The starting design was a 93-residue minibinder set against a transcription initiation protein from Bacteroidota, of which the sequence shown may be a single domain.

The target sequence was: MRKFALMFRMDSTSKDANPSKAQMEVYMGQWTKWINYISEKGQLAEGGNHFGPQGKVVRPHHIQEGFYEVNHEYVAGYIIVMGKDMLEAVALARECPILNGEGTSIEIREIVPPGNV

The starting binder was: GRRNPAEAAFSMFFFFLRHMVIRRISSSSSSSSSSSLSEEDLEELLSILAFFIEEAKETLNPRELRYFLDQYGDQLAYLYRRLRRLLRRVRRQ

Modelled complex:
């Protein structure tokens, strides 16, 4: 099994409709089902962490205040999943409830282990 | 093996919830495209926070709930107080 980072991107300018309490109840249930599905298959390597509101970008000759943001998109959180290949990682990510929102995306990158001794 | 799926699910959902609430509050005060939060909007946001807390209490065992509140309790309290303060302001008008 190989490791894949699923990085959740959001759009800082996206104006999602404010969901009702009933819609939030459904959405929370979808998140719970999705995470449990991955975990029960033994494919949840690292559960969800979210980033705090502070960030900095260190560049060769200066430090940028604030987290990295391009075209109003930023990485808001991530999980690490186990999969046979990239196709399986994509299949897992496609079921993520975050994709029901406007301006969201999931970037998938394989985590390659360091060389063995 | 299990990687604390209940904690993971609530952490992911709390992140989304926090993002939505903070964006809504910020948009109402400074964004050129946003409208003011109404009394109904603020009451809905407070009810969503209450729902989230009740779901945590119903789903997490006591150890998991203690860990969750240790990590996110101050943020939850902050959001709740800020929404309550905004609601009082709107009701005075």
């Amino acid at each position: 099994m190989r490791k894949f980072a699923l990085m959740f991107r959001m759009d800082s300018t996206s104006k999602d409709a404010n969901p009702s309490k009933a819609q939030m109840e459904v959405y929370m249930g979808q998140w719970t089902k999705w995470i449990n599905y991955i975990s029960e298959k033994g494919q949840l390597a690292e559960g969800g962490n979210h980033f705090g509101p502070q960030g900095k970008v260190v560049r060769p000759h200066h430090i940028q205040e604030g987290f990295y943001e391009v075209n109003h998109e930023y990485v808001a959180g991530y999980i690490i999943v186990m999969g046979k290949d990239m196709l399986e990682a994509v299949a897992l990510a496609r079921e993520c409830p975050i994709l029901n929102g406007e301006g969201t995306s999931i970037e998938i990158r394989e985590i390659v282990p360091p060389g063995n001794v | 093996g299990r990687r604390n799926p209940a904690e993971a699910a609530f952490s992911m959902f709390f992140f989304f919830l926090r993002h939505m609430v903070i964006r809504r509050i910020s948009s109402s005060s400074s964004s050129s495209s946003s409208s003011s939060l109404s009394e109904e909007d603020l009451e809905e946001l407070l009810s969503i926070l209450a729902f989230f807390i009740e779901e945590a209490k119903e789903t997490l065992n006591p150890r998991e709930l203690r860990y969750f509140l240790d990590q996110y309790g101050d943020q939850l309290a902050y959001l709740y107080r800020r929404l309550r303060r905004l609601l009082r302001r709107v009701r005075r008008q």

None of these binders was made or assayed, so every structure and every effect on binding is a prediction.

The binder's first helix formed most of the interface. Its A9, F10 and F13 lay along a target helix running through M24, M28 and I35, while its M12, F15 and F16 reached strand residues, including the target's F8, M10, H50 and A76. Ahead of this helix, binder R3 hydrogen-bonded to the backbone of target L44. The second helix, from E44 to E55, covered the target between S20 and M28, and the third contributed only Y72, against target H50.

Each variant was made from the best design so far, the incumbent, and compared with it.

## Variant 1

The change F16→R was computed to be unfavorable. In the first helix, F16 had rested against target M10, and with arginine there the binder could not be placed reliably. A charged group probably suited this nonpolar spot poorly, though no new contacts were available to confirm it.

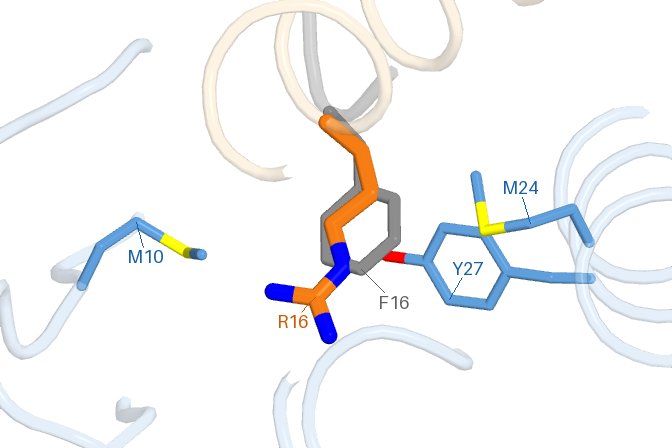
F16→R near target M10, M24 and Y27, with the old side chain in gray, the new one in orange and target residues in blue. Dashes in these pictures mark polar contacts in a single prediction; a bond that most other predictions lack is treated as absent in the text.

## Variant 2

Together, R3→Y + A8→V + R24→K were computed to be neutral. The tyrosine lay along target L44, A45 and E46 but lacked the arginine's backbone hydrogen bond. Valine added target I35 to the alanine's contact with G47, and lysine stayed beside target N18, now hydrogen-bonding to it. Gains and losses may have cancelled.

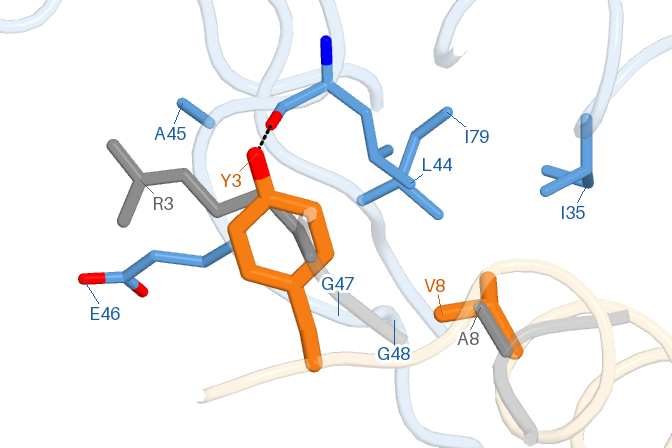
R3→Y and A8→V with target I35 and L44 through G48.

## Variant 3

No net effect was computed for F51→M + F52→Y + E55→D, all in the second helix. Methionine kept target K21 and E25 while exchanging M28 for M24. The tyrosine and aspartate each touched target M28, as their predecessors had, so this face remained covered in much the same way.

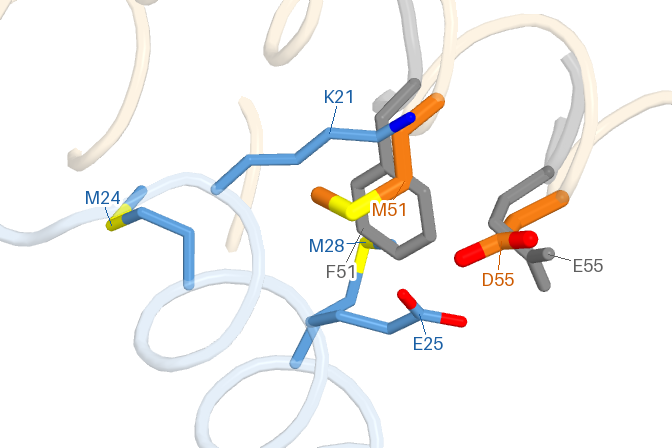
F51→M and E55→D with target K21, M24, E25 and M28.

## Variant 4

R2→A left predicted binding essentially unchanged. The arginine, in the binder's opening loop, had no lasting contact with the target, and alanine only grazed target L44, A45 and E46. There was apparently little to lose by shortening it.

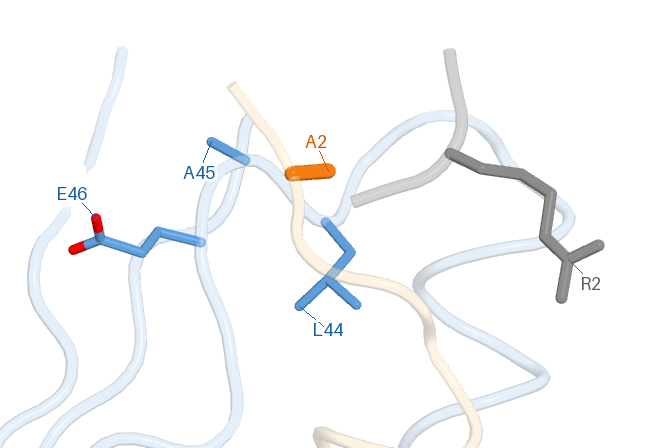
R2→A beside target L44, A45 and E46, with the old binder superimposed on the new pose.

## Variant 5

The computed effect of M20→H was negligible. Late in the first helix, the methionine had bridged target P19 and M24. The more polar histidine met only P19, so the contact with M24 seemed dispensable in this design.

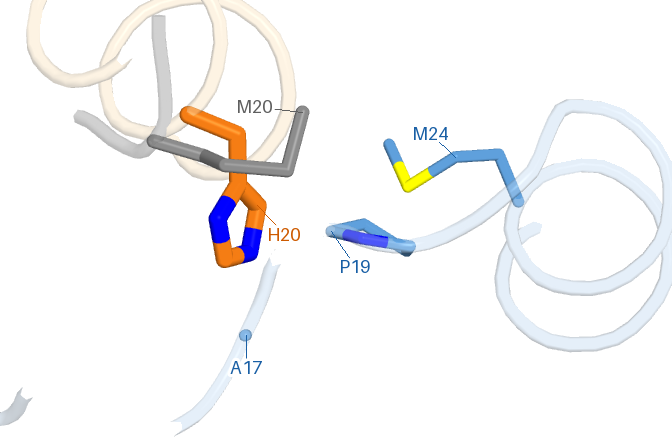
M20→H with target A17, P19 and M24.

## Variant 6

M20→V was computed to be neither favorable nor unfavorable. Like histidine, the short valine kept target P19 and gave up M24. Binder R3 gained a hydrogen bond to the backbone of target G48, with no evident benefit overall.

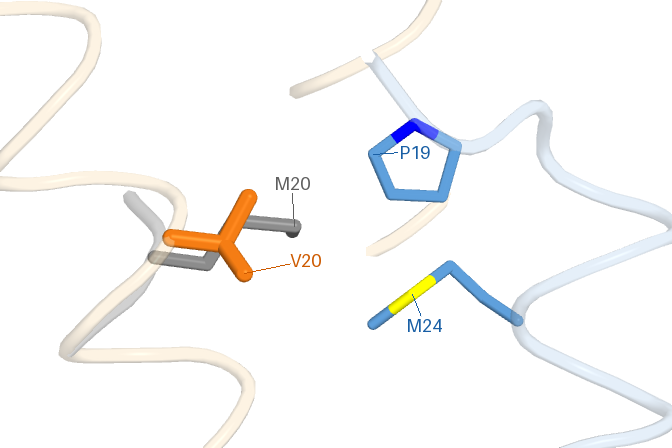
M20→V with target P19 and M24.

## Variant 7

With I48→N, the computed result was about level with the incumbent. The second-helix isoleucine had lain against target K21 and M24, but the asparagine variant had no dependable placement on the target. The tie was therefore weak evidence that a polar residue could serve here.

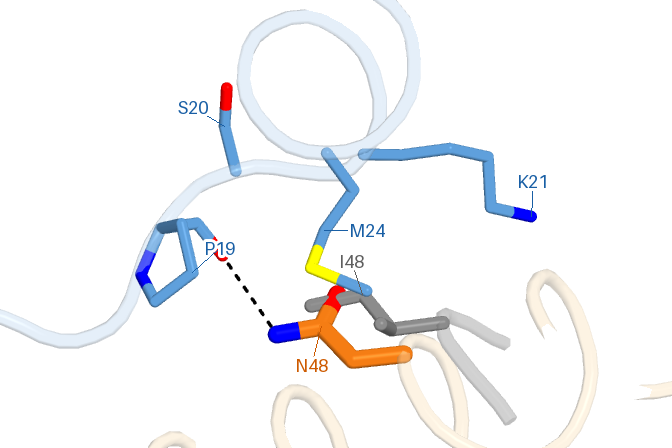
I48→N with target P19, S20, K21 and M24.

## Variant 8

R3→H + F16→V + M20→I was computed to be strongly favorable, and all three changes were carried forward in a new incumbent. Histidine preserved the arginine's contact and backbone hydrogen bond with target L44. Valine met target Y27 where phenylalanine had met M10, and isoleucine spanned target P19 and M24 as methionine had.

Elsewhere, binder A8 reached target I35, binder M12 reached target N49, and binder S11 hydrogen-bonded to the backbone of target H50. In the second helix, F51 left target K21, while F52 and E55 left target M28. Smaller side chains may have let the first helix settle more closely, but no one change could be credited.

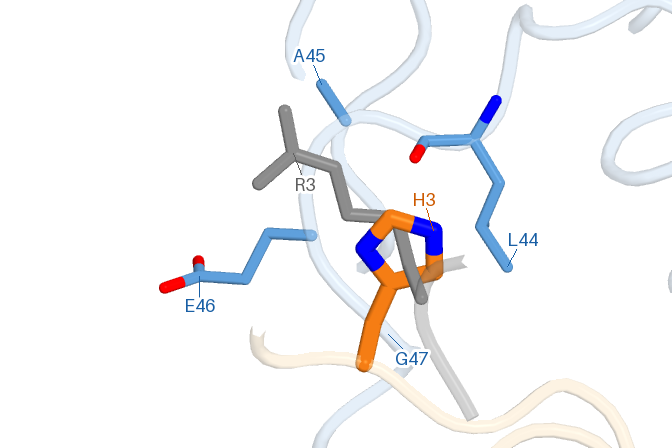
R3→H with target L44, A45, E46 and G47.

## Variant 9

A strongly unfavorable result was computed for A9→L + F10→A + S11→Q. In the incumbent, A9 fitted against target T32 and I35, F10 covered target M28, and S11 hydrogen-bonded to the backbone of target G48 and to both backbone and side chain of H50. The variant could not be positioned with any certainty. Crowding at the two small positions and loss of the aromatic ring were all plausible causes.

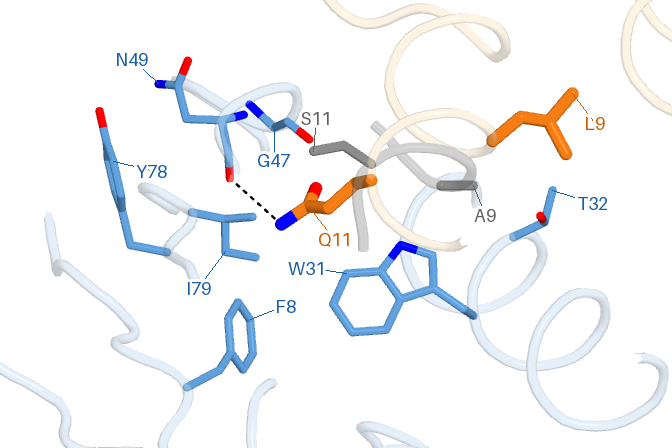
S11→Q and A9→L amid target F8, W31, T32, G47 and N49.

## Variant 10

The combination F10→Q + F15→Q + F51→Y was computed to be highly unfavorable. Binder F15 had occupied a largely nonpolar pocket formed by target F8, M10, W31, H50, A76, G77 and I98, while F10 and F51 had both touched target M28. No trustworthy bound arrangement emerged. Polar amides probably replaced the two rings poorly, although the tyrosine might also have contributed.

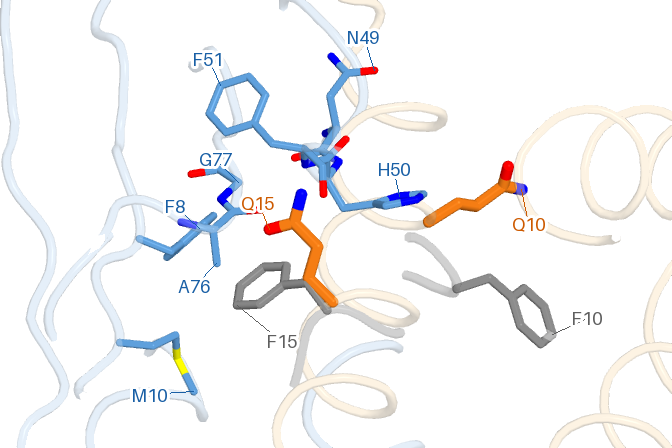
F15→Q and F10→Q near target F8, M10, H50 and A76, with the variant superimposed on the earlier design's pose.

## Variant 11

N4→R was computed to be unfavorable by a wide margin. Neither residue at this loop position held a steady contact with the target, so local contacts did not explain the result. Elsewhere, binder H3, A8 and S11 lost, respectively, the packing with target L44, the contact with I35 and the backbone hydrogen bond to H50. Binder S47 and F52 picked up target K21 and M28. The asparagine may have helped organize the start of the first helix.

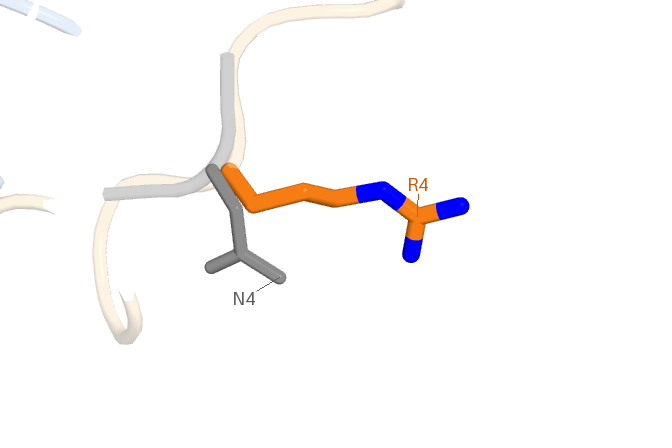
N4→R, with no target residue near enough to be drawn.

## Variant 12

The single change F15→M was computed to be favorable and was kept in the next incumbent. Methionine retained target F8, W31, H50, A76 and G77 but no longer touched M10 or I98. Binder H3 meanwhile gained contact with target A45 and a hydrogen bond to its backbone. A long, flexible, nonpolar side chain may have fitted the pocket more easily than a rigid ring, even while touching less of it.

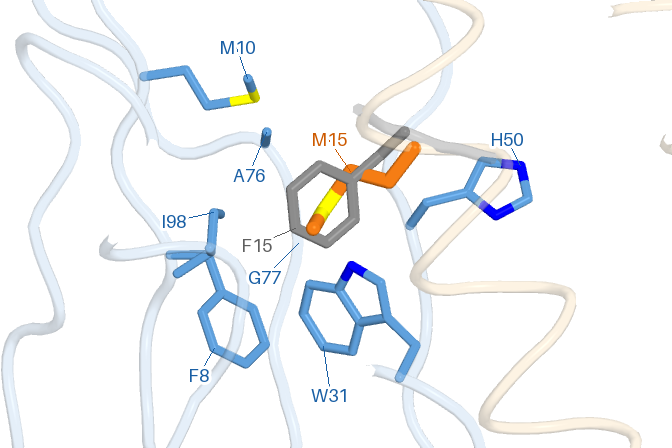
F15→M among target F8, M10, W31, H50, A76, G77 and I98.

## Variant 13

For M12→F, the computed effect was severely unfavorable. The first-helix methionine had nestled among target F8, W31, G48 and N49, whereas the phenylalanine variant found no reliable seat. Both side chains were nonpolar, so the ring's width and rigidity were the likelier difficulty.

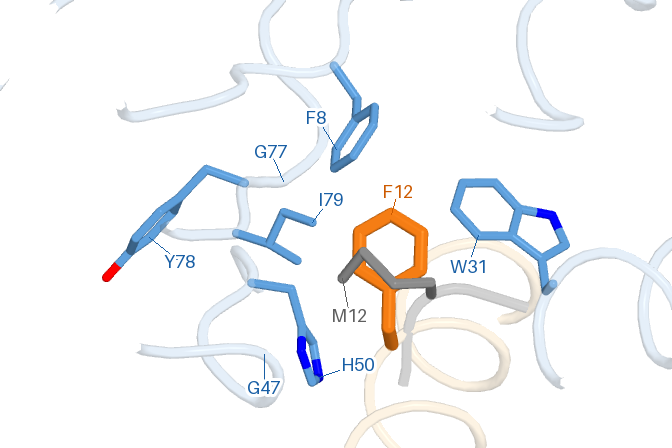
M12→F with target F8, W31, G47, H50 and Y78.

## Variant 14

I22→R + E44→Q + I48→V came out as unfavorable in the computation. Arginine brushed target P53 from a position that had made no steady contact. Glutamine lay against target P19 and S20 without the glutamate's hydrogen bond to the K21 backbone, and valine kept the isoleucine's partners, target K21 and M24. Binder L17 lost target M24, and binder R24 lost its hydrogen bond to target N18. This end of the interface seemed to loosen, though the cause was not isolated.

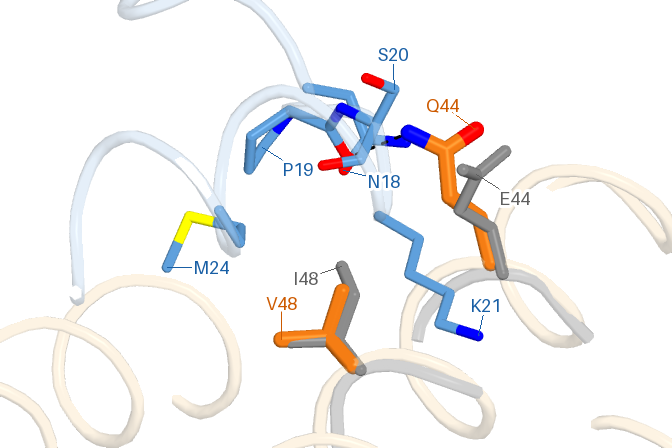
E44→Q and I48→V with target N18, P19, S20, K21 and M24.

## Variant 15

Shortening the pocket residue with M15→V was computed to be unfavorable. Valine still touched target H50 and A76 but missed F8, W31 and G77. Binder H3 also lost its packing with target A45, while binder S11 drew against target G48. Being nonpolar was apparently insufficient without the length to reach the aromatic residues.

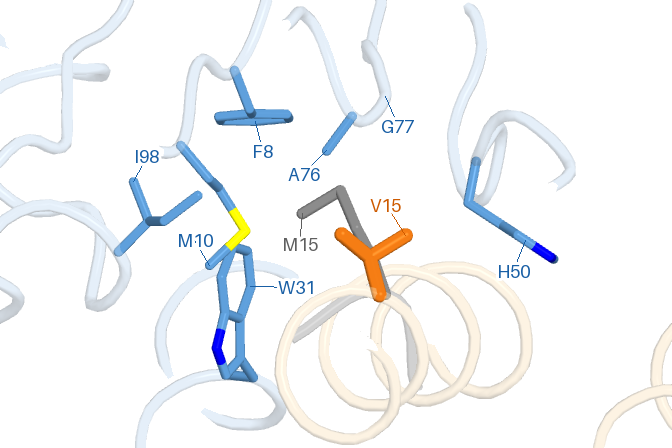
M15→V among target F8, W31, H50, A76 and G77.

## Variant 16

Combined, F13→T + R23→K + F51→Y were computed to be very unfavorable. Binder F13 had spread over target M24, Y27, M28 and W31, of which threonine retained only M28. Lysine kept the arginine's links to target S14 and added another hydrogen bond there, a contact with S12 and a salt bridge with D16. Tyrosine stayed on target E25 but traded M28 for K21.

Binder M15 and I20 also lost target G77 and M24, respectively, while binder F52 and E55 returned to target M28. The new polar contacts did not compensate, and removal of the broad F13 ring was a plausible but unproven cause.

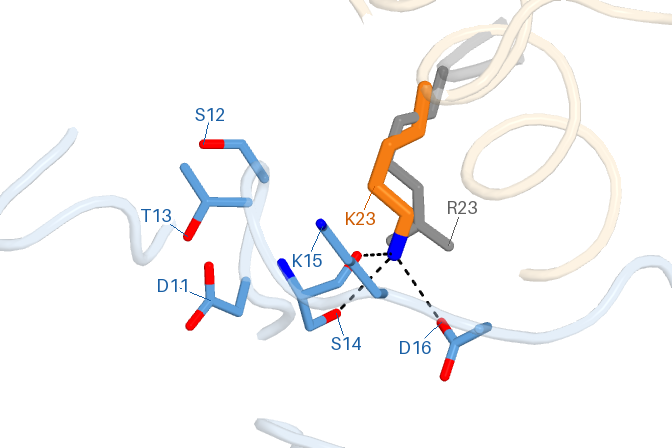
R23→K beside the target stretch from D11 to D16.

## Variant 17

On its own, I48→T was computed to be unfavorable. Threonine held target M24 but lost K21, while binder V16 gained target W31. The isoleucine may have covered the nonpolar stem of the target lysine better than a shorter, polar residue could. Asparagine had tied at this position, but in the starting design and with an uncertain structure.

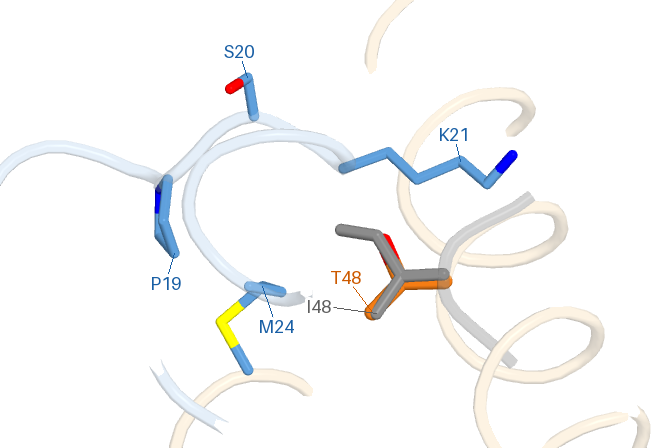
I48→T with target P19, S20, K21 and M24.

## Variant 18

E44→Q made no appreciable computed difference. Glutamine stayed against target S20 and hydrogen-bonded to the backbone of P19 instead of K21, so the negative charge appeared unnecessary. This suggested that the loss in variant 14 involved I22→R or I48→V, alone or in combination with the other changes.

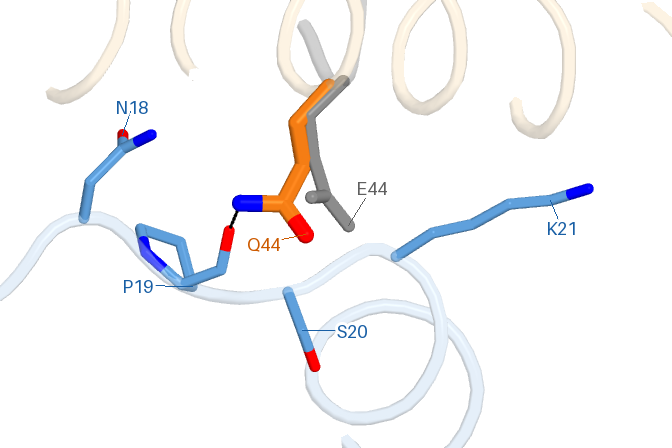
E44→Q with target N18, P19, S20 and K21.

## Variant 19

The computation found M12→F + I20→M + S47→A markedly unfavorable. Phenylalanine touched target F8 and W31 but lacked the methionine's contacts with G48 and N49. The restored M20 met target P19 and M24 as isoleucine had, and alanine settled against target K21, which serine had only skimmed.

Binder A8 lost target I35, and binder S11 and R23 lost their hydrogen bonds to the backbones of target H50 and S14. Binder F52 and E55 regained target M28. Since M12→F had been very costly alone, it probably accounted for much of this loss.

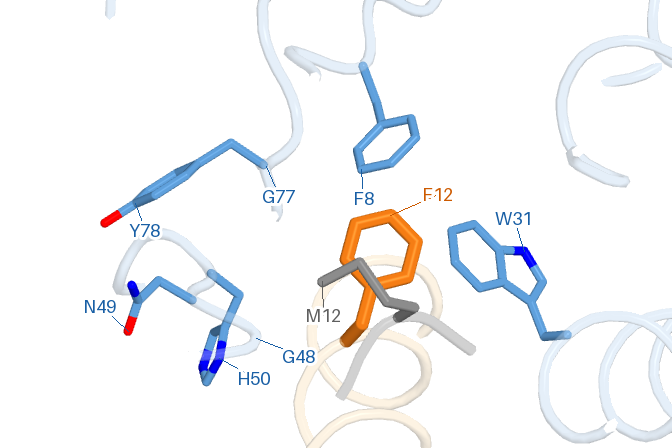
M12→F with target F8, W31, G48, N49 and H50.

## The final design

The best design was variant 12, carrying R3→H + F15→M + F16→V + M20→I. It was predicted to bind far better than the start, and its interface was modelled with confidence.

Its sequence was: GRHNPAEAAFSMFFMVLRHIVIRRISSSSSSSSSSSLSEEDLEELLSILAFFIEEAKETLNPRELRYFLDQYGDQLAYLYRRLRRLLRRVRRQ

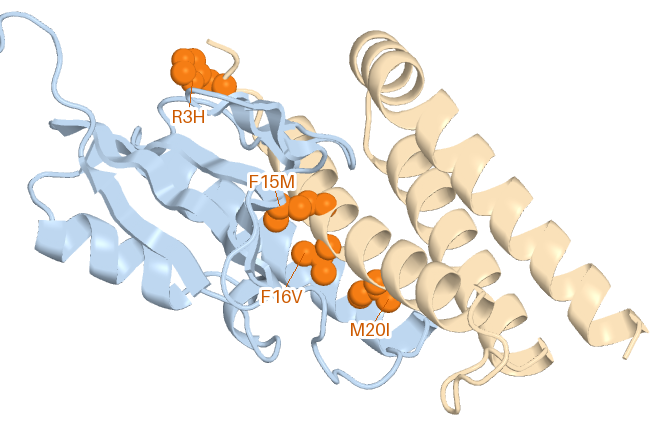
The whole final complex, with the target in pale blue, the binder in pale orange and the side chains that differ from the start as orange spheres.

## What the predictions favored

The predictions favored a first helix fitted closely between the target's helix and strands. The clearest preference was for methionine at binder positions 12 and 15, both against target F8 and W31. Phenylalanine did worse at each, and valine appeared too short at 15. Binder positions 16 and 20 carried valine and isoleucine, which arrived together with H3 and its hydrogen bond to the target's loop backbone. Arginine was disfavored at 16, whereas 20 had tolerated several side chains in the starting design.

Around this core, the best design kept small residues at binder positions 8 and 9 against target I35, S11 hydrogen-bonded to target G48 and H50, and phenylalanines at 10 and 13 over the target helix bearing M28. These were changed only in groups, so their individual importance remained uncertain. In the second helix, isoleucine was preferred to threonine at 48, against target K21 and M24, while 44 accepted glutamate or glutamine.

The predictions thus argued against crowding position 12, shortening 15, or trading the central nonpolar side chains for polar ones. They also disfavored arginine in place of binder N4, despite its lack of steady target contact. Extra contacts between the second helix and target M28 were a poor guide, since they reappeared in several of the most unfavorable variants, in which the first helix had lost part of its hold.